# Shaping a minibinder for an Aerococcus SIS domain protein

A tyrosine on a loop, flanked by lysine-bearing helices, marks this site on an SIS domain-containing protein from Aerococcus. The binder is a helical chain of 64 residues. All structures and binding effects here, however plausible, are computed rather than measured.

Target, possibly one domain of the protein: MLKYLNSFFDEYKEALDSVEREKVNNLYKLLKYARSNNKNIFIMGNGGSASNAGHWVCDFNKGSSYKNSLRFRMIALSDNLATCSAIANDFDYRYVFSEQLKNLFNEGDIVIGLSVSGNSENIVEGLKYAKSHYGKTFSLIGGYNGKMKNYSDDYLVISSKNYGIVEDIHMNIGHLLSQYFKIENENEIDE

Starting binder: SLVDALVSPDAFRDVRREGRALGKAAIQEAEDAGADLTESDKMDIMVAQFNVALSQVYEREFLN

Backbone model:
Amino acid sequence: MLKYLNSFFDEYKEALDSVEREKVNNLYKLLKYARSNNKNIFIMGNGGSASNAGHWVCDFNKGSSYKNSLRFRMIALSDNLATCSAIANDFDYRYVFSEQLKNLFNEGDIVIGLSVSGNSENIVEGLKYAKSHYGKTFSLIGGYNGKMKNYSDDYLVISSKNYGIVEDIHMNIGHLLSQYFKIENENEIDE
Amino acid sequence: SLVDALVSPDAFRDVRREGRALGKAAIQEAEDAGADLTESDKMDIMVAQFNVALSQVYEREFLN
């Protein structure tokens, strides 16, 4: 166990050090634009990344708010079990996100993909729909060479193949960005 | 970065306009050449041409 802990935490530190600060700053610019222009932000993920997508919604829509500050319109497409299961059952699991975008998406809206593999077909279909309909796309991915980046205007790579570590760092990016927006809101309103 | 063109209202308007025109022309050219494009094929073409437009607008409006 102790040898495993050392190895796990060393990998975690290396993965965290791999985060390109300019990619986080680009994601910040997209989120700030969306909030200022009343654009929807759709976020997609599977498994642990579906949980991250829902947690991002909580952090941004509620957690970043302060008094009369501008609000995010973040929507996790992985959150509605009834909708996801109906699309998967009646059509194909590939379309569980893109079919929901057909109902909700407007030109200039933002779509964010969360995937360790960077290759999940349902996220790829969602990103492809957004890009082909004049949306803005960003992906957070892991240390694999997946095709999500080909449908993303920009993307952030976490250089690890450990699903747990990559998912943790993706959530940490959500935490740090939502906290930064709250700090900005506090400074602007209280000062 | 390319994101600067995405968050600029004037630049993004140019990206949409130019990307739409390039995409429609590429689809029409493929169909004229006898291709039987699915909706998925058309979306892939639109994505590719949107990326071309984004790069061209970024270079023109944000680089020397």

Each candidate carries binder mutations and is compared with the parent sequence, the best design so far. The parent stays unless a candidate replaces it.

## Candidate 1

What do L6N and N51Y do?

Result: A large predicted loss, with no reliable complex. Binder L6 lies against target L30, K136 and D153, and N51 hydrogen-bonds to target K131. Either a polar side chain at 6 or a bulky ring at 51 could be responsible.

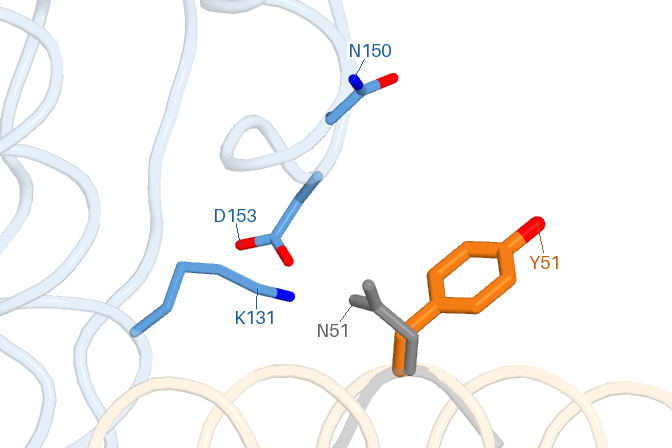
N51Y overlaid on the parent's pose near target K131, N150 and D153, with the old side chain gray, the new orange and target residues blue. The close-ups each come from a single predicted structure, whose polar contacts are dashed; a bond that most other predictions lack is treated as absent in the text.

## Candidate 2

How do D4L, R16Y, D44I and V47K fare?

Result: They rank far lower, and placement becomes uncertain. The mutations remove salt bridges from binder D4, R16 and D44 to target K29, E107 and K128, respectively. Lysine at 47 may also repel target K131.

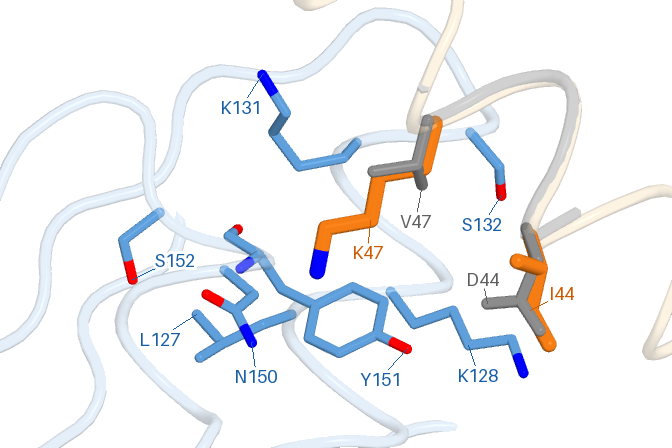
V47K and D44I overlaid on the parent's pose near target K128, K131 and Y151.

## Candidate 3

What follows from F12Y, R20S, S40Y and V47N?

Result: The candidate scores far below its parent and has no dependable pose. Serine cannot reproduce binder R20's salt bridge to target E107. Positions 12 and 47, which cover target K136 and Y151 respectively, become more polar, possibly adding to the cost.

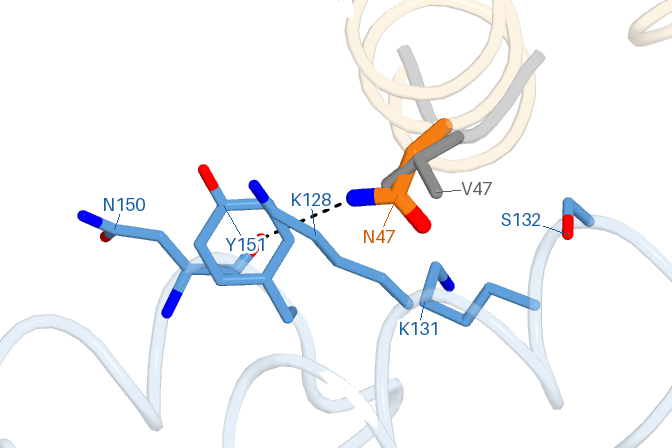
V47N beside target K131, S132 and Y151.

## Candidate 4

How do R16I, K24E, D44E and M46H compare?

Result: A predicted gain makes this the new parent. Binder I16 gives up the salt bridge to target E107 but rests against E107 and Y134. The longer E44 keeps its bonds to target K128 and Y151 and adds packing against Y151.

Binder H46 now hydrogen-bonds to target Y134, which also gains backbone hydrogen bonds involving binder G19 and R20, the latter replacing R20's earlier one. Position 24 makes no lasting contact. Closer engagement of these tyrosines may explain the gain, though no mutation is isolated.

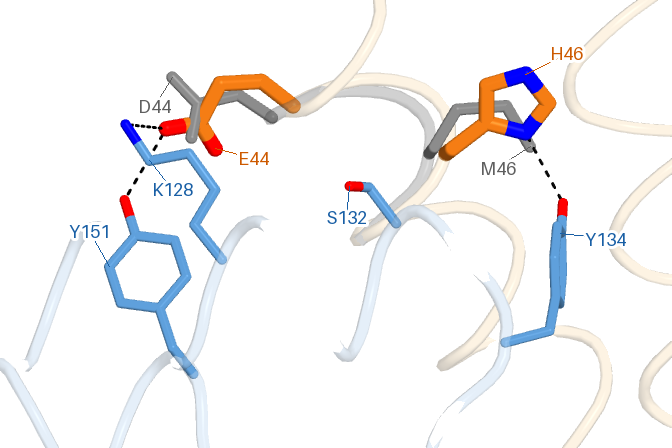
D44E and M46H with target K128, S132, Y134 and Y151.

## Candidate 5

What happens with V3I and S40D?

Result: The pair is predicted to bind better and is carried forward. In helix 1, the larger I3 reaches target K29 as well as N26, L30 and D154. In helix 3, D40 turns a glancing contact with target K128 into a salt bridge, despite the like-charged target E125 nearby. Either could help.

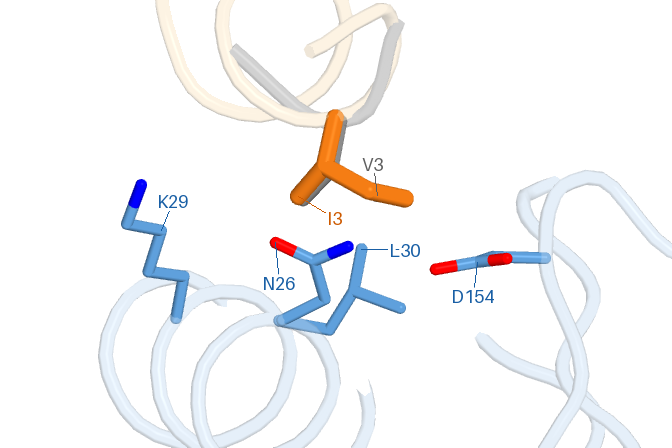
V3I among target N26, K29, L30 and D154.

## Candidate 6

Where do V7L, V15I, I16K and N51D rank?

Result: About level with the parent, which stays. Binder L7 extends to target K136, while K16 and D51 form salt bridges with target E107 and K131. However, D51 nears the acidic target D153, I15 makes no steady contact, and backbone hydrogen bonds at binder L6 and G19 disappear. These effects may cancel.

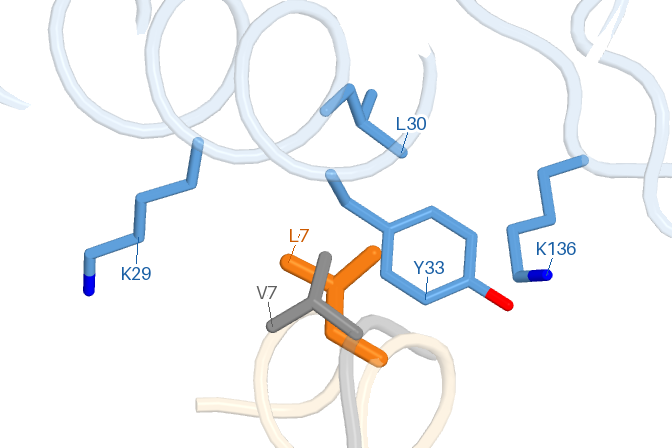
V7L beside target K29, L30, Y33 and K136.

## Candidate 7

What is the effect of S1T, I3L and F12P?

Result: The candidate ranks far lower, without a trustworthy pose. The changes at 1 and 3, beside target N26, are conservative. Proline seems likelier to matter, since it removes the ring lying against target G108 and K136 and may distort helix 2.

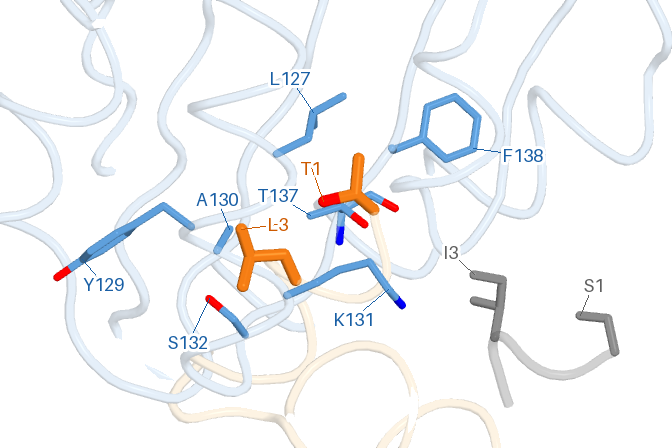
I3L and S1T overlaid on the parent's pose, with target Y129, K131 and S132 drawn.

## Candidate 8

How does the binder respond to V7P, V47I and F50Y?

Result: It scores far below the parent. Binder I47 adds contact with target K128, and Y50 hydrogen-bonds to target D153. But P7 loses target L30 and Y33, and binder I3 loses target K29 and L30. Proline probably unsettles helix 1's hydrophobic contacts, outweighing the additions.

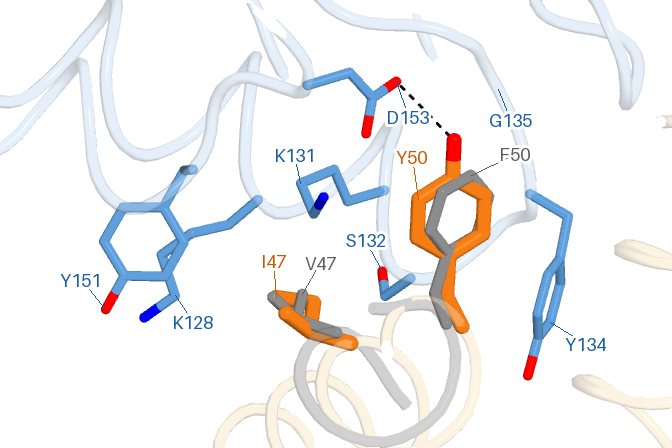
V47I and F50Y with target K128, K131, Y134, Y151 and D153.

## Candidate 9

What comes of I3Q, V15I and D40K?

Result: A large predicted loss, with the binder's position unresolved. Position 15 only grazes target Y134, so the other changes are likelier causes. Glutamine makes position 3 polar, and lysine at 40 would face target K128 with a like charge.

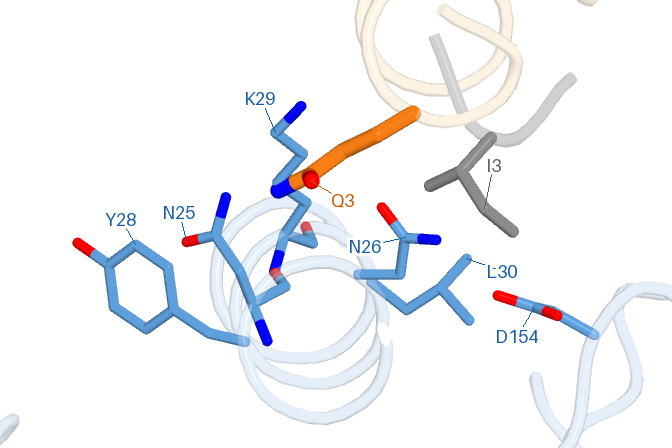
I3Q overlaid on the parent's pose near target N26, K29, L30 and D154.

## Candidate 10

How do V7F, I16M and R20L perform?

Result: They rank far lower, yielding no credible complex. Phenylalanine may crowd target K29, L30 and Y33, and leucine cannot replace binder R20's charge pairing with target E107.

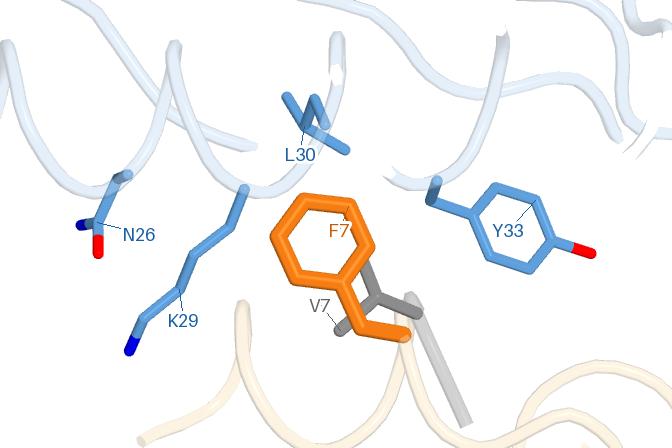
V7F overlaid on the parent's pose near target K29, L30 and Y33.

## Candidate 11

What do G19M, R20F and H46M change?

Result: The candidate is predicted to bind far worse, and its pose is uncertain. All three positions border target Y134. The mutations remove H46's hydrogen-bonding ring and R20's charge, and methionine may be too large at 19.

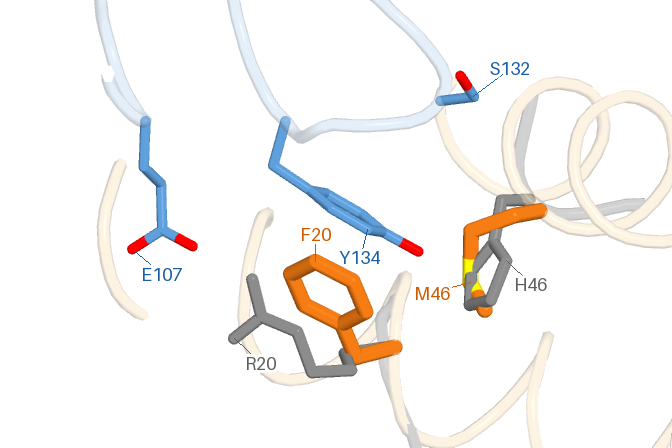
R20F and H46M overlaid on the parent's pose near target E107, S132 and Y134.

## Candidate 12

Where do L6M, P9L and F50K leave the design?

Result: It scores far below the parent, with no convincing placement. Binder F50 lies against target K131 and Y134, so lysine trades an aromatic surface for possible repulsion. Reshaping L6 beside target K136, or P9 near target Y33, could also contribute.

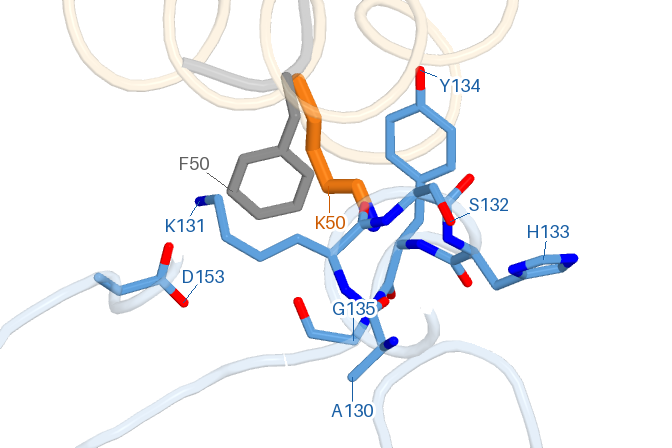
F50K overlaid on the parent's pose near target K131, Y134 and D153.

## Candidate 13

What happens with V7I, A21P and G23A?

Result: This candidate ranks higher and becomes the parent. Binder I7 retains target K29, L30 and Y33, A23 brushes target Y134, and P21 makes no lasting contact. Binder I3's contact with target K29 and G19's backbone hydrogen bond are lost. The contacts do not explain the gain, though alanine may steady helix 2.

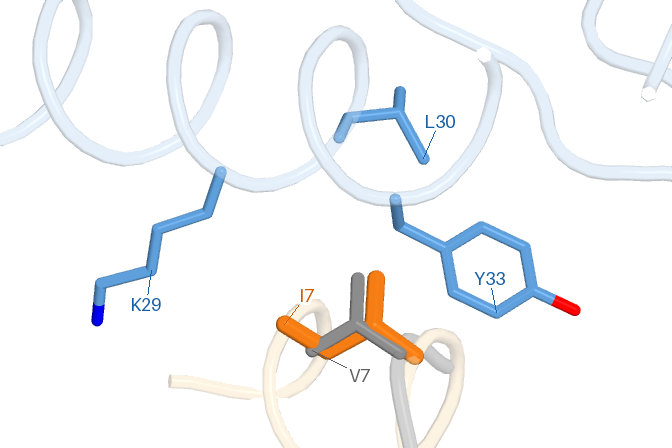
V7I against target K29, L30 and Y33.

## Candidate 14

How do I3T and I16K fare?

Result: A predicted loss. Binder K16 forms a salt bridge with target E107, but the smaller T3 keeps target N26 and loses D154, and binder H46 stops packing against target Y134. Since K16 also appears in the neutral candidate 6, threonine is the likelier cause.

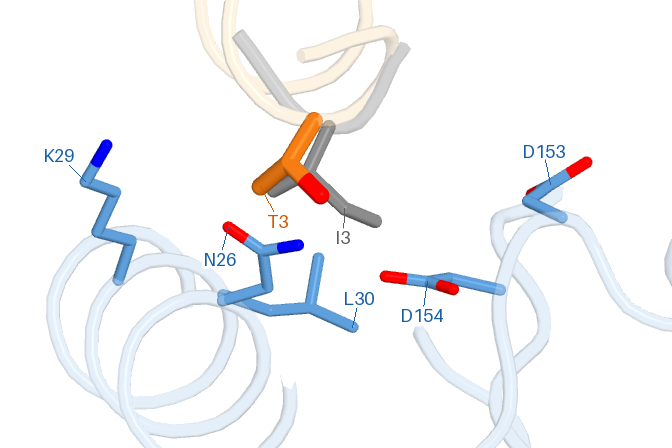
I3T beside target N26, L30 and D154.

## Candidate 15

What follows from L6E and D40H?

Result: The pair ranks far lower and lacks a reliable pose. Glutamate would put a negative charge beside target D153 where leucine sat, while histidine removes the acid that pairs with target K128.

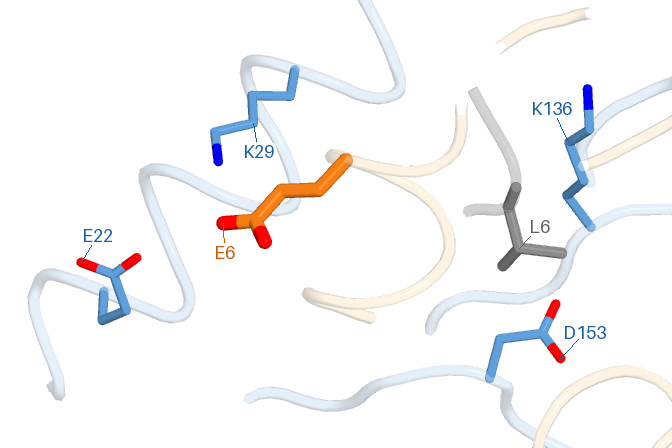
L6E overlaid on the parent's pose near target K136 and D153.

## Candidate 16

What is the effect of S8N and G19A?

Result: The candidate scores above its parent and replaces it. Binder N8 has no steady target contact, A19 only skims target Y134, and R20's backbone hydrogen bond disappears. The contacts offer no explanation, but alanine's preference for helices might stabilize helix 2.

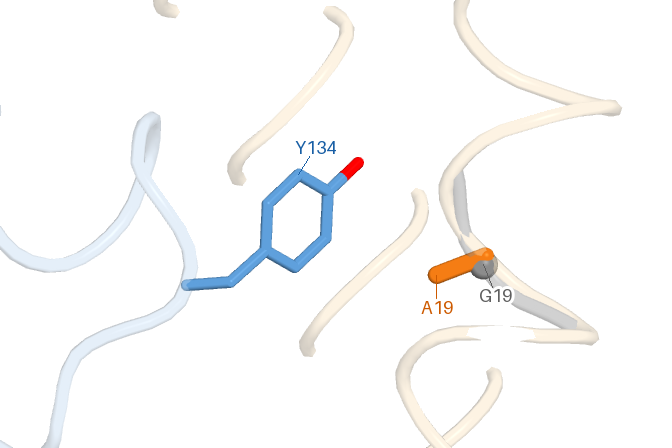
G19A next to target Y134.

## Candidate 17

How do L6W, E44Y and N51E compare?

Result: They bring a large predicted loss and no dependable complex. Tryptophan may overfill the space beside target K136, and tyrosine forfeits E44's salt bridge to target K128. Glutamate lengthens the side chain facing target K131, with unknown effect.

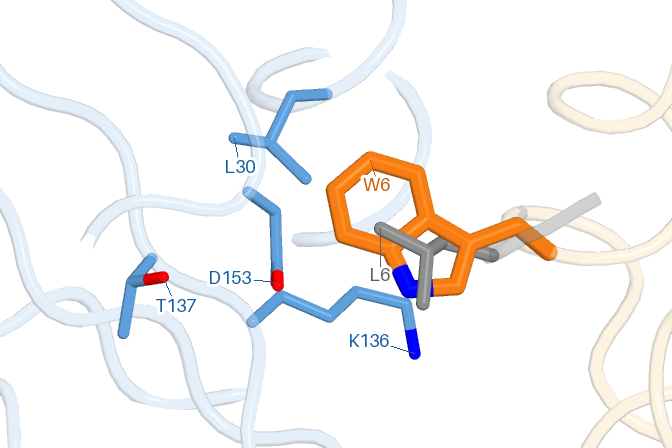
L6W beside target L30, K136 and D153.

## What the predictions favor

Candidate 16 is the best design, ranking far higher than the start with a confidently modelled interface. It carries V3I, V7I, S8N, R16I, G19A, A21P, G23A, K24E, S40D, D44E and M46H.

Final binder: SLIDALINPDAFRDVIREARPLAEAAIQEAEDAGADLTEDDKMEIHVAQFNVALSQVYEREFLN

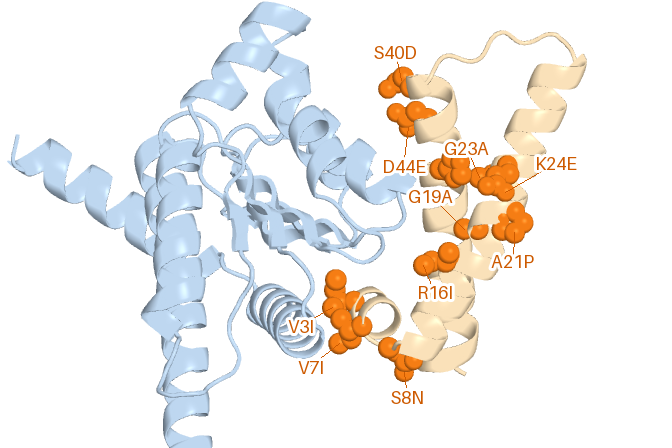
The final complex, with the target pale blue, the binder pale orange and side chains that differ from the start as orange spheres.

Because mutations come in groups, these preferences are inferences. In helix 1, the predictions favor branched hydrophobic side chains: I3 and I7 around target L30, and L6 against target K136. Binder D4 pairs with target K29.

In helix 2, they favor F12 against target K136, I16 and R20 around target E107 and Y134, and small, helix-forming alanines at 19 and 23.

In helix 3, they favor acids at 40 and 44 for target K128, with hydrophobic M43 and V47 over target S132. Binder H46 and F50 meet target Y134, and N51 hydrogen-bonds to target K131.

The predictions argue against replacing L6 or R20, putting proline at 7 or 12, making position 3 polar, adding large rings at 6 or 7, and pointing lysines at the target's own lysines. An extra salt bridge does not guarantee a predicted gain, particularly when existing packing is lost.